The antibody Fv in this post covers two neighboring surfaces of KhpA, an RNA-binding protein from unclassified Elusimicrobiota. VH lies mainly against a helical patch that mixes hydrophobic and basic side chains, while VL reaches across the strands.

Target: MKDVLMYIIGSLVENPQAVKVGVAEDGDVVRFKLEVASSDRGKVIGKEGRVVKSIRTVLQTAAARQNKKVYLDID

Starting design: VH: QVQLVQSGAEVKKTGSSVKVSCKASGYTFANYQYHWVRQAPGQALEWMGHFDPLYDMIKYNDKFKGRVTLTVDRSMSTAYMELSSLRSEDTAMYYCKTTYDKSAYWGQGTMVTVSS VL: DIVMTQSPDSLAVSLGERATINCKSSQSLLFKDFGGSDLTWYQQKPGQPPKLLIYWGSSRASGVPDRFSGSGSGTDFTLTISSLQAEDVAVYYCQNSFFTSYTFGQGTKVEIK

The two are predicted to dock like this:
Amino acid sequence: MKDVLMYIIGSLVENPQAVKVGVAEDGDVVRFKLEVASSDRGKVIGKEGRVVKSIRTVLQTAAARQNKKVYLDID
Amino acid sequence: QVQLVQSGAEVKKTGSSVKVSCKASGYTFANYQYHWVRQAPGQALEWMGHFDPLYDMIKYNDKFKGRVTLTVDRSMSTAYMELSSLRSEDTAMYYCKTTYDKSAYWGQGTMVTVSS
Amino acid sequence: DIVMTQSPDSLAVSLGERATINCKSSQSLLFKDFGGSDLTWYQQKPGQPPKLLIYWGSSRASGVPDRFSGSGSGTDFTLTISSLQAEDVAVYYCQNSFFTSYTFGQGTKVEIK
């Protein structure tokens, strides 16, 4: 799941070197923390949040195969 | 610049309800979470809940679940916290807050005084 | 339901001396591969809302003087003021936001000795 997130984010941002992704797991829940350059935040969120909602859907689809739930925070 | 401006102080009787507003400006309202935190006089900060307008998701502190209702009005860039069945121990300063660009922004606070 | 415990409850420090505040969480706040824990420090002066000092355990917020530093990882965290100044008299709170937990420590009051 982390690799999928990194791939998607790398396609969206201008400053891939500033991208940080952290993972925490508690039982059936996986929580991602994502940090991007301030100038790239709007690209990851997208108009009316459409991009970040799509990213979350992809992660949740992958997580469901392992009976996990995914939470994504953008810092 | 970035601001959160809360509604004015309230004096309420036990058993009534209060609704505090928090108007955001200087950024895109719907892209960030809105948290409500209270502080009784001389006491620690206490998290009450948050509304995430991006996902329309709400989380409450279990202590307050059932008495706290969080809503937002996107057209007015305003978050609301309503606390029902007020008790004297609900006398506190009520804050809204959000995080933008790695800085936390807090409203000025709304004093709610509950008396019998 | 993560419990945050601060120590001490109050602290008196001479101007220019080091102040050290501890915070312990009831479970690990570590995010693997991020280089930090989901722990935040706030400063609150009388009659004011809290102000963000430190996020991710050790990252200073914009405009925070470098005399403030955060350290620790997992369950044990420290806020250090390397040289206390008069404007640093306040109550300091730690907070977690790990896995939709958003609990605060009870606060530590810092005073000038």
């Amino acid at each position: 799941m982390k690799d999928v997130l990194m791939y998607i984010i790398g396609s969206l941002v201008e400053n891939p070197q500033a991208v940080k992704v952290g993972v925490a797991e508690d039982g059936d829940v996986v929580r991602f923390k994502l940090e991007v350059a301030s100038s790239d935040r709007g690209k990851v969120i997208g108009k009316e949040g459409r991009v970040v909602k799509s990213i979350r859907t992809v992660l949740q689809t992958a997580a469901a195969r392992q009976n996990k739930k995914v939470y994504l925070d953008i810092d | 610049q970035v601001q959160l401006v809360q509604s004015g102080a309230e004096v309420k009787k036990t058993g009534s309800s209060v609704k505090v507003s928090c108007k955001a400006s200087g950024y895109t309202f719907a892209n960030y979470q809105y948290h409500w935190v209270r502080q009784a006089p001389g006491q620690a900060l206490e998290w009450m809940g948050h509304f995430d307008p991006l996902y329309d998701m709400i989380k409450y502190n279990d202590k307050f679940k059932g008495r706290v209702t969080l809503t937002v009005d996107r057209s007015m860039s305003t978050a609301y916290m309503e606390l029902s069945s007020l008790r004297s121990e609900d006398t506190a300063m009520y804050y809204c807050k959000t995080t933008y660009d790695k800085s936390a922004y807090w409203g000025q606070g709304t004093m709610v005084t509950v008396s019998s | 339901d993560i419990v945050m415990t601060q120590s001490p409850d109050s602290l008196a420090v001479s101007l220019g001396e080091r102040a050290t505040i501890n915070c312990k969480s009831s479970q690990s706040l570590l995010f693997k591969d991020f280089g930090g824990s989901d722990l935040t420090w706030y400063q609150q002066k009388p009659g004011q809302p809290p102000k963000l000092l430190i996020y991710w355990g050790s990252s200073r917020a914009s405009g925070v003087p470098d005399r403030f530093s955060g350290s620790g990882s997992g369950t044990d965290f420290t806020l250090t003021i390397s040289s206390l100044q008069a404007e640093d008299v306040a109550v300091y709170y730690c907070q977690n936001s790990f896995f939709t937990s958003y609990t605060f420590g009870q606060g530590t009051k810092v005073e000038i000795k």

Whether binding rises or falls is a computed prediction, as is every structure, and none of it has been checked by measurement. Numbering runs sequentially along each chain rather than following an antibody scheme. Binder residues carry VH or VL, and unprefixed residues belong to KhpA. Each variant is built on, and compared with, the best design so far: the baseline.

Imagine the starting design with VH L54Q, VL K32G and VL D33Q. How does its affinity compare?

Result: Predicted affinity is lower. In the baseline, VH Leu54 rests against Gly49 and Val52, VL Lys32 hydrogen-bonds backbone to backbone with Val23, and VL Asp33 forms a salt bridge with Lys2. The variant has no reliable pose, but a polar glutamine, a flexible glycine and a lost negative charge could weaken those respective contacts.

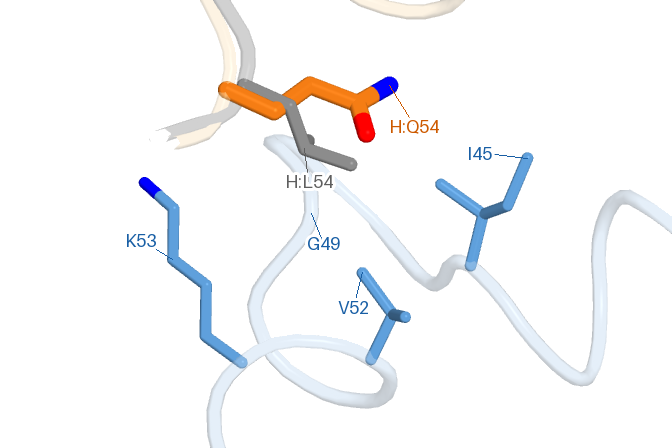
VH L54Q on the earlier pose near Gly49 and Val52, with the old side chain gray, the new one orange and target residues blue. Throughout, dashed lines are the polar contacts of just the one model drawn; a bond that most other predictions lack is treated as absent in the text.

What happens to binding with VH D101Q and VL D33T?

Result: Modelled binding decreases. VH Asp101 only grazes Ser38, whereas VL Asp33 pairs with Lys2. Removing acids near basic target residues may hurt, though the new contacts cannot be placed with confidence.

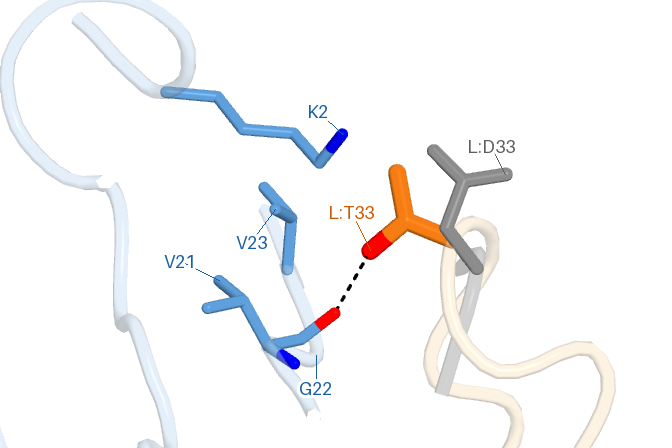
VL D33T beside Lys2 and Val21.

What is the expected outcome of VL F31Y with VL D33L?

Result: Binding is likely impaired. VL Phe31 lies across Gly22, Val23, Ala24, Arg31 and Lys33. Tyrosine adds a hydroxyl there, and leucine cannot form the Lys2 salt bridge. With the pose uncertain, either could be responsible.

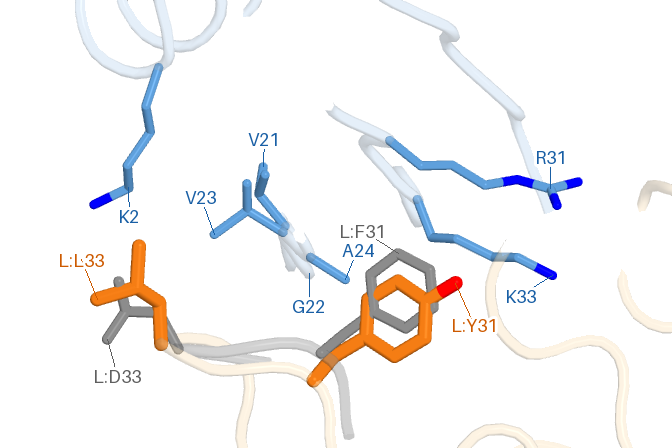
VL F31Y and D33L near Lys2, Gly22 and Ala24.

Does VL F31D with VL D38L improve binding, or is it a liability?

Result: It is a predicted liability. No dependable pose emerges, but aspartate is a poor substitute for the broad ring of VL Phe31, and leucine cannot reproduce the salt bridge between VL Asp38 and Lys33.

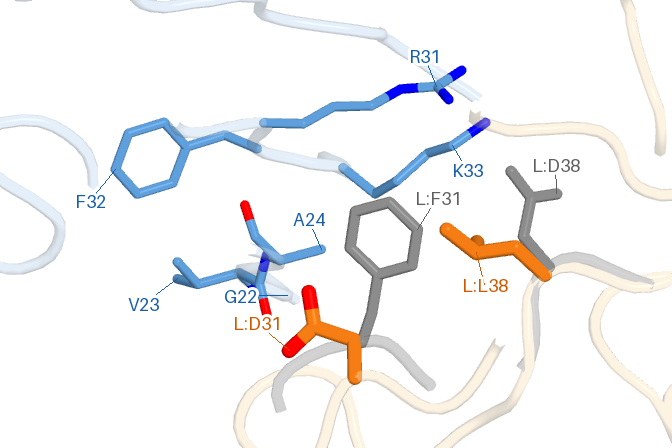
VL F31D and D38L on the earlier pose, near Arg31 and Lys33.

Picture the baseline with VL Q27R and VL Y102Q. Where does affinity land?

Result: Predicted affinity is roughly unchanged, so the baseline stays. VL Arg27 turns a glancing contact with Asp26 into a salt bridge. That may be offset as VL position 102 loses its faint contact with Arg31 and VL Phe98 stops packing against Ala24.

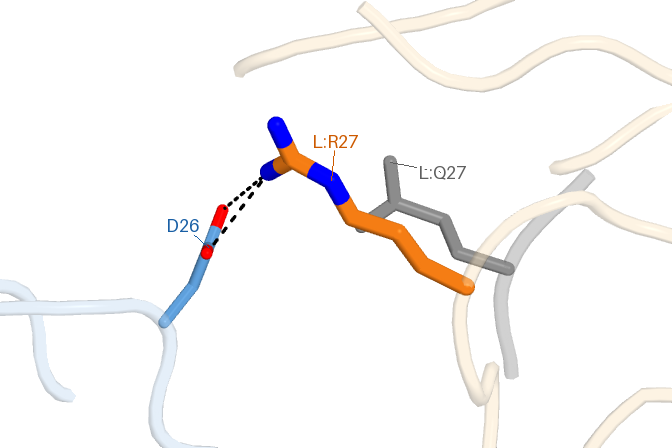
VL Q27R beside Asp26.

Suppose VH Y32D and VL D33E go in. What happens?

Result: Computed binding decreases. VH Tyr32 both leans on and hydrogen-bonds to Arg41. Aspartate offers a complementary charge but no ring, while glutamate lengthens the acid facing Lys2. The pose is too uncertain to show which matters.

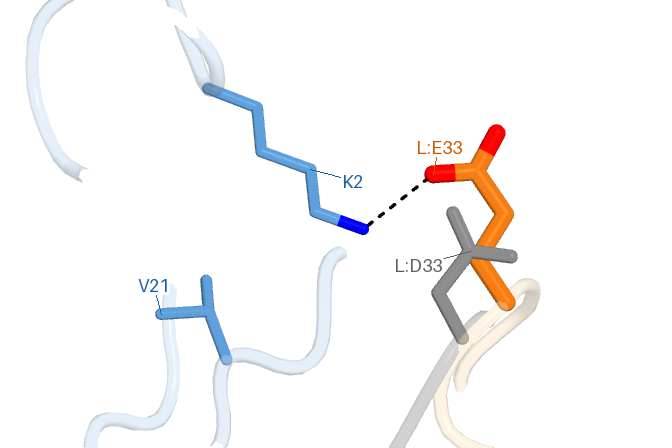
VL D33E near Lys2 and Val21.

What should we expect from VH Y55F with VL F98L?

Result: Binding is expected to improve, and both mutations enter the baseline. VH Phe55 keeps the tyrosine's contacts with Lys53 and Arg56 and adds Val52. A ring without a hydroxyl plausibly suits that valine and the hydrocarbon stems of the basic residues. VL Leu98 only brushes Ala24, where phenylalanine packed, and VH Lys102 stops packing against Glu35. Neither mutation is tested alone.

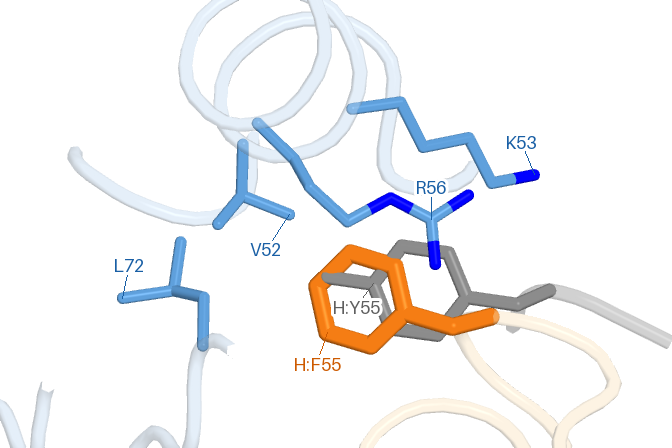
VH Y55F among Val52, Lys53 and Arg56.

Do VH F55I and VL F31W help or hurt?

Result: They are predicted to hurt. Isoleucine removes the ring from the Val52 patch, and tryptophan may crowd the strands where VL Phe31 sits. There is no trustworthy pose to check either idea against.

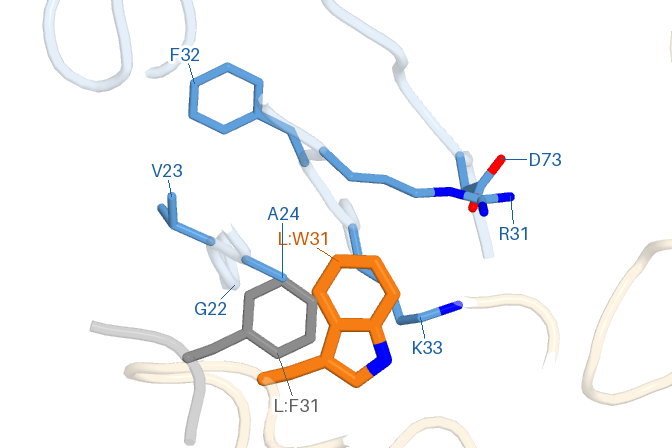
VL F31W near Gly22, Arg31 and Lys33.

Imagine a version differing only by VH N31W and VH M57E. How does it compare?

Result: Predicted affinity is higher, and both are kept. Where asparagine met just Ile45, VH Trp31 also covers Arg41 and Gly42 and makes a backbone hydrogen bond with Arg41. VH Glu57 trades methionine's contact with Tyr71 for a salt bridge to Arg56, and VH Lys102 settles back against Glu35. Wider coverage and charge pairing may both contribute.

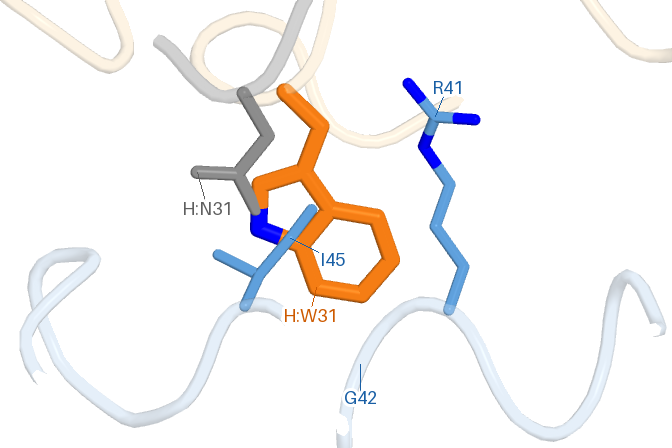
VH N31W beside Arg41, Gly42 and Ile45.

How does binding respond to VH F55S, VL L30G and VL F31L?

Result: It decreases in the model. VH Ser55 holds none of the ring's helix contacts, and the nearby VH Glu57 bridge to Arg56 disappears. VL Leu31 retains only Gly22, while VL Gly30, like the leucine before it, hardly reaches the target. A new salt bridge from VH Asp101 to Lys33 apparently cannot make up for the lost packing.

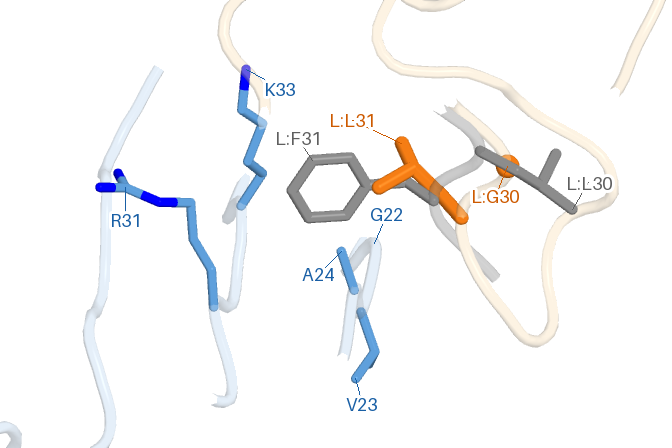
VL F31L and L30G near Gly22, Val23 and Ala24.

What is the forecast for VH Q33K with VL F99L?

Result: Binding is predicted to improve, and both carry forward. VH Gln33 scarcely reaches Asp73, but the longer, positive lysine forms a salt bridge with it. VL Leu99 leaves the phenylalanine's contacts with Ala24, Glu25, Asp26 and Val29, keeps Arg31, and picks up Lys33, Tyr71 and Asp73. VL Leu98 also gains Arg31. Engaging Asp73 from both chains may explain the benefit.

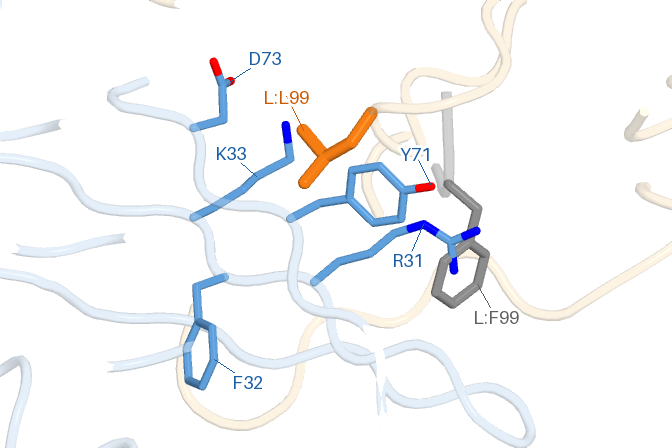
VL F99L near Arg31, Tyr71 and Asp73, with the earlier binder overlaid on the variant's pose.

Are VH Y32M, VH F55G and VL F34S an asset or a liability?

Result: They are a large predicted liability. VH Met32 lets go of Arg41, and VH Gly55 keeps only a trace of contact with Lys53. VL Ser34 merely skims Val21, where phenylalanine spanned Lys20, Val21, Gly22, Lys33 and Glu35. The pose shifts, and Arg56 switches partners from VH Glu57 to VH Asp52. Stripping rings from both surfaces at once probably costs too much packing.

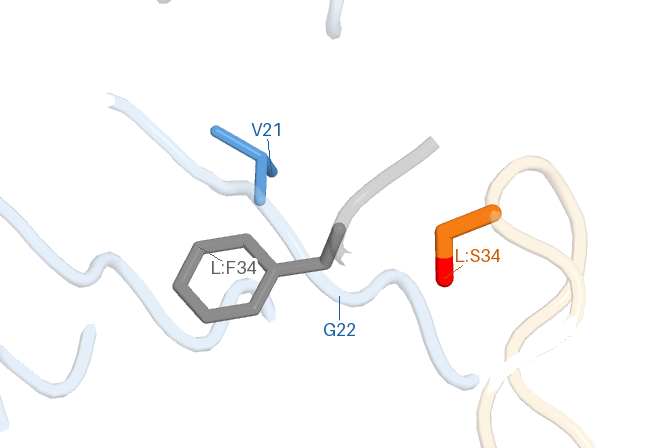
VL F34S near Val21 and Gly22, with the earlier binder overlaid on the variant's pose.

Picture VL F31L together with VL D33N. How does affinity compare?

Result: Computed affinity is comparable, and neither is kept. VL Leu31 holds only Gly22 and Lys33 from the ring's footprint, and VL Asn33 touches Lys2 without a salt bridge. VL Trp56 gains Lys20 and Glu35, perhaps compensating, although other VL contacts with Arg31 and Glu35 are lost.

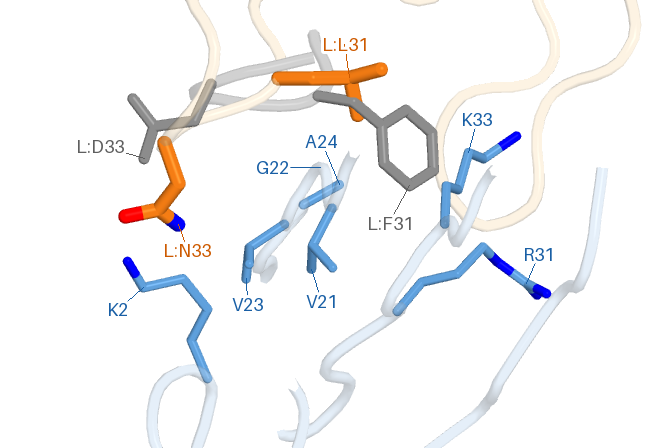
VL F31L and D33N near Lys2, Gly22 and Lys33.

What happens on introducing VH F55V, VL F31Y and VL F34L?

Result: Predicted binding falls sharply. All three phenylalanines pack against KhpA in the baseline. The smaller valine and leucine may leave gaps on the helix and strands, and tyrosine adds a hydroxyl to accommodate, but the variant cannot be positioned reliably.

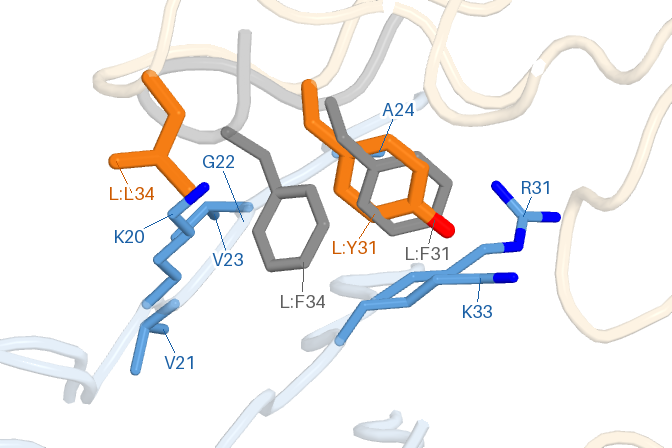
VL F31Y and F34L near Lys20, Gly22 and Lys33.

What outcome is expected for VL L98I with VL T100F?

Result: Modelled binding is about the same, so the baseline stands. VL Ile98 contacts Ala24 instead of Arg31, and VL Phe100 keeps Tyr71 while packing against Arg31. Both positions give up hydrogen bonds to that arginine. VH Glu57 and VH Lys59 gain contact with Tyr71, but VL Leu99 stops packing against Arg31, Tyr71 and Asp73. The exchanges seem to cancel.

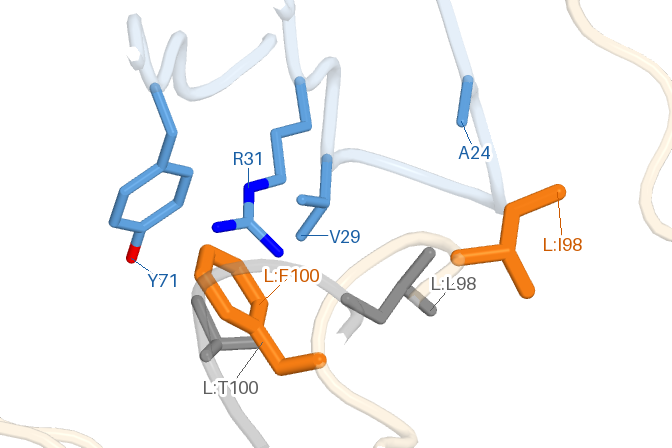
VL T100F and L98I near Ala24, Arg31 and Tyr71.

Does combining VL F34N with VL L98I and VL T100F help or hurt?

Result: It improves predicted binding, and all three join the baseline. VL Asn34 replaces broad aromatic packing with a hydrogen bond to the Val21 backbone, while VL Ile98 and VL Phe100 behave as in the previous variant. The pose shifts, VL Phe31 leaves Ala24 and Arg31, and VL Asp33 loses its salt bridge to Lys2. Since the other two mutations were neutral as a pair, VL F34N makes the difference in this setting, perhaps because a compact amide lets the loop resettle along the strand.

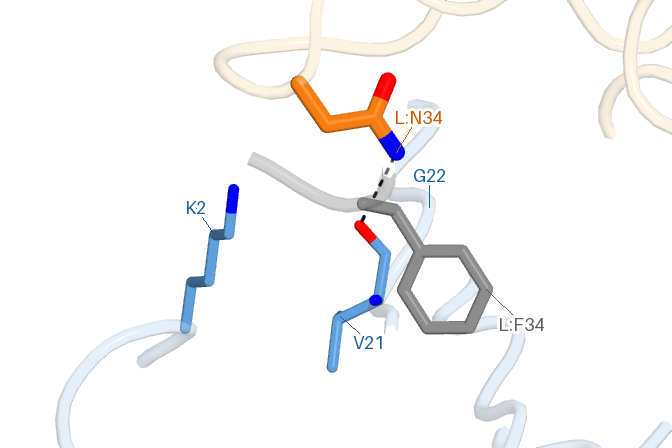
VL F34N near Lys2, Val21 and Gly22, with the earlier binder overlaid on the variant's pose.

Imagine this baseline with VH W31N, VL F31Y and VL F100G. How does its affinity compare?

Result: Predicted affinity is lower. VH Asn31 keeps Ile45 and gains a backbone hydrogen bond with Arg41, but uncovers Gly42. VL Gly100 loses Tyr71 and most contact with Arg31, and VH Lys59 also leaves Tyr71. VL Tyr31 matches the phenylalanine's contacts, so the missing rings are the likelier cause.

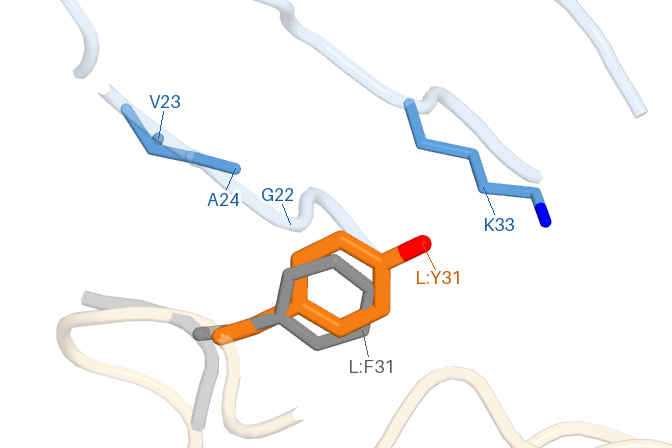
VL F31Y beside Gly22, Val23 and Lys33.

The best design carries VH N31W, Q33K, Y55F and M57E with VL F34N, F98I, F99L and T100F. It is predicted to bind far better than the start, with moderate confidence in the modelled interface.

Final design: VH: QVQLVQSGAEVKKTGSSVKVSCKASGYTFAWYKYHWVRQAPGQALEWMGHFDPLFDEIKYNDKFKGRVTLTVDRSMSTAYMELSSLRSEDTAMYYCKTTYDKSAYWGQGTMVTVSS VL: DIVMTQSPDSLAVSLGERATINCKSSQSLLFKDNGGSDLTWYQQKPGQPPKLLIYWGSSRASGVPDRFSGSGSGTDFTLTISSLQAEDVAVYYCQNSILFSYTFGQGTKVEIK

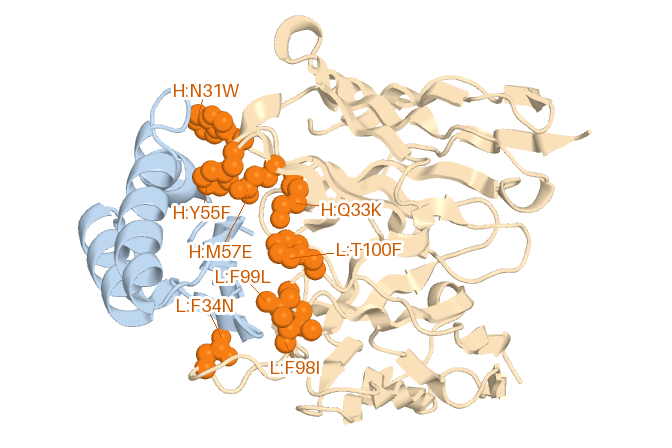
The final complex, with KhpA pale blue, the binder pale orange and side chains that differ from the start as orange spheres.

So what does KhpA want from a binder? On the helices, the predictions favor large hydrophobic side chains: VH Trp31 over Gly42 and Ile45, VH Tyr32 against Arg41, and VH Leu54 and VH Phe55 around Val52. They also favor complementary charges, with VH Glu57 facing Arg56, VH Lys33 facing Asp73 and VL Asp38 facing Lys33.

On the strands, they favor hydrophobic residues at VL 98 to 100, packing at VL 31, where leucine can be tolerated, and, alongside VL Ile98 and VL Phe100, an asparagine at VL 34 that bonds to the target backbone. The Lys2 salt bridge appears dispensable in the later designs.

The main things to avoid are removing the ring at VH 55 and shrinking several aromatic contacts together, as every variant that does either is predicted to bind worse. Because the mutations come in groups, these preferences are firmer for combinations than for any single residue.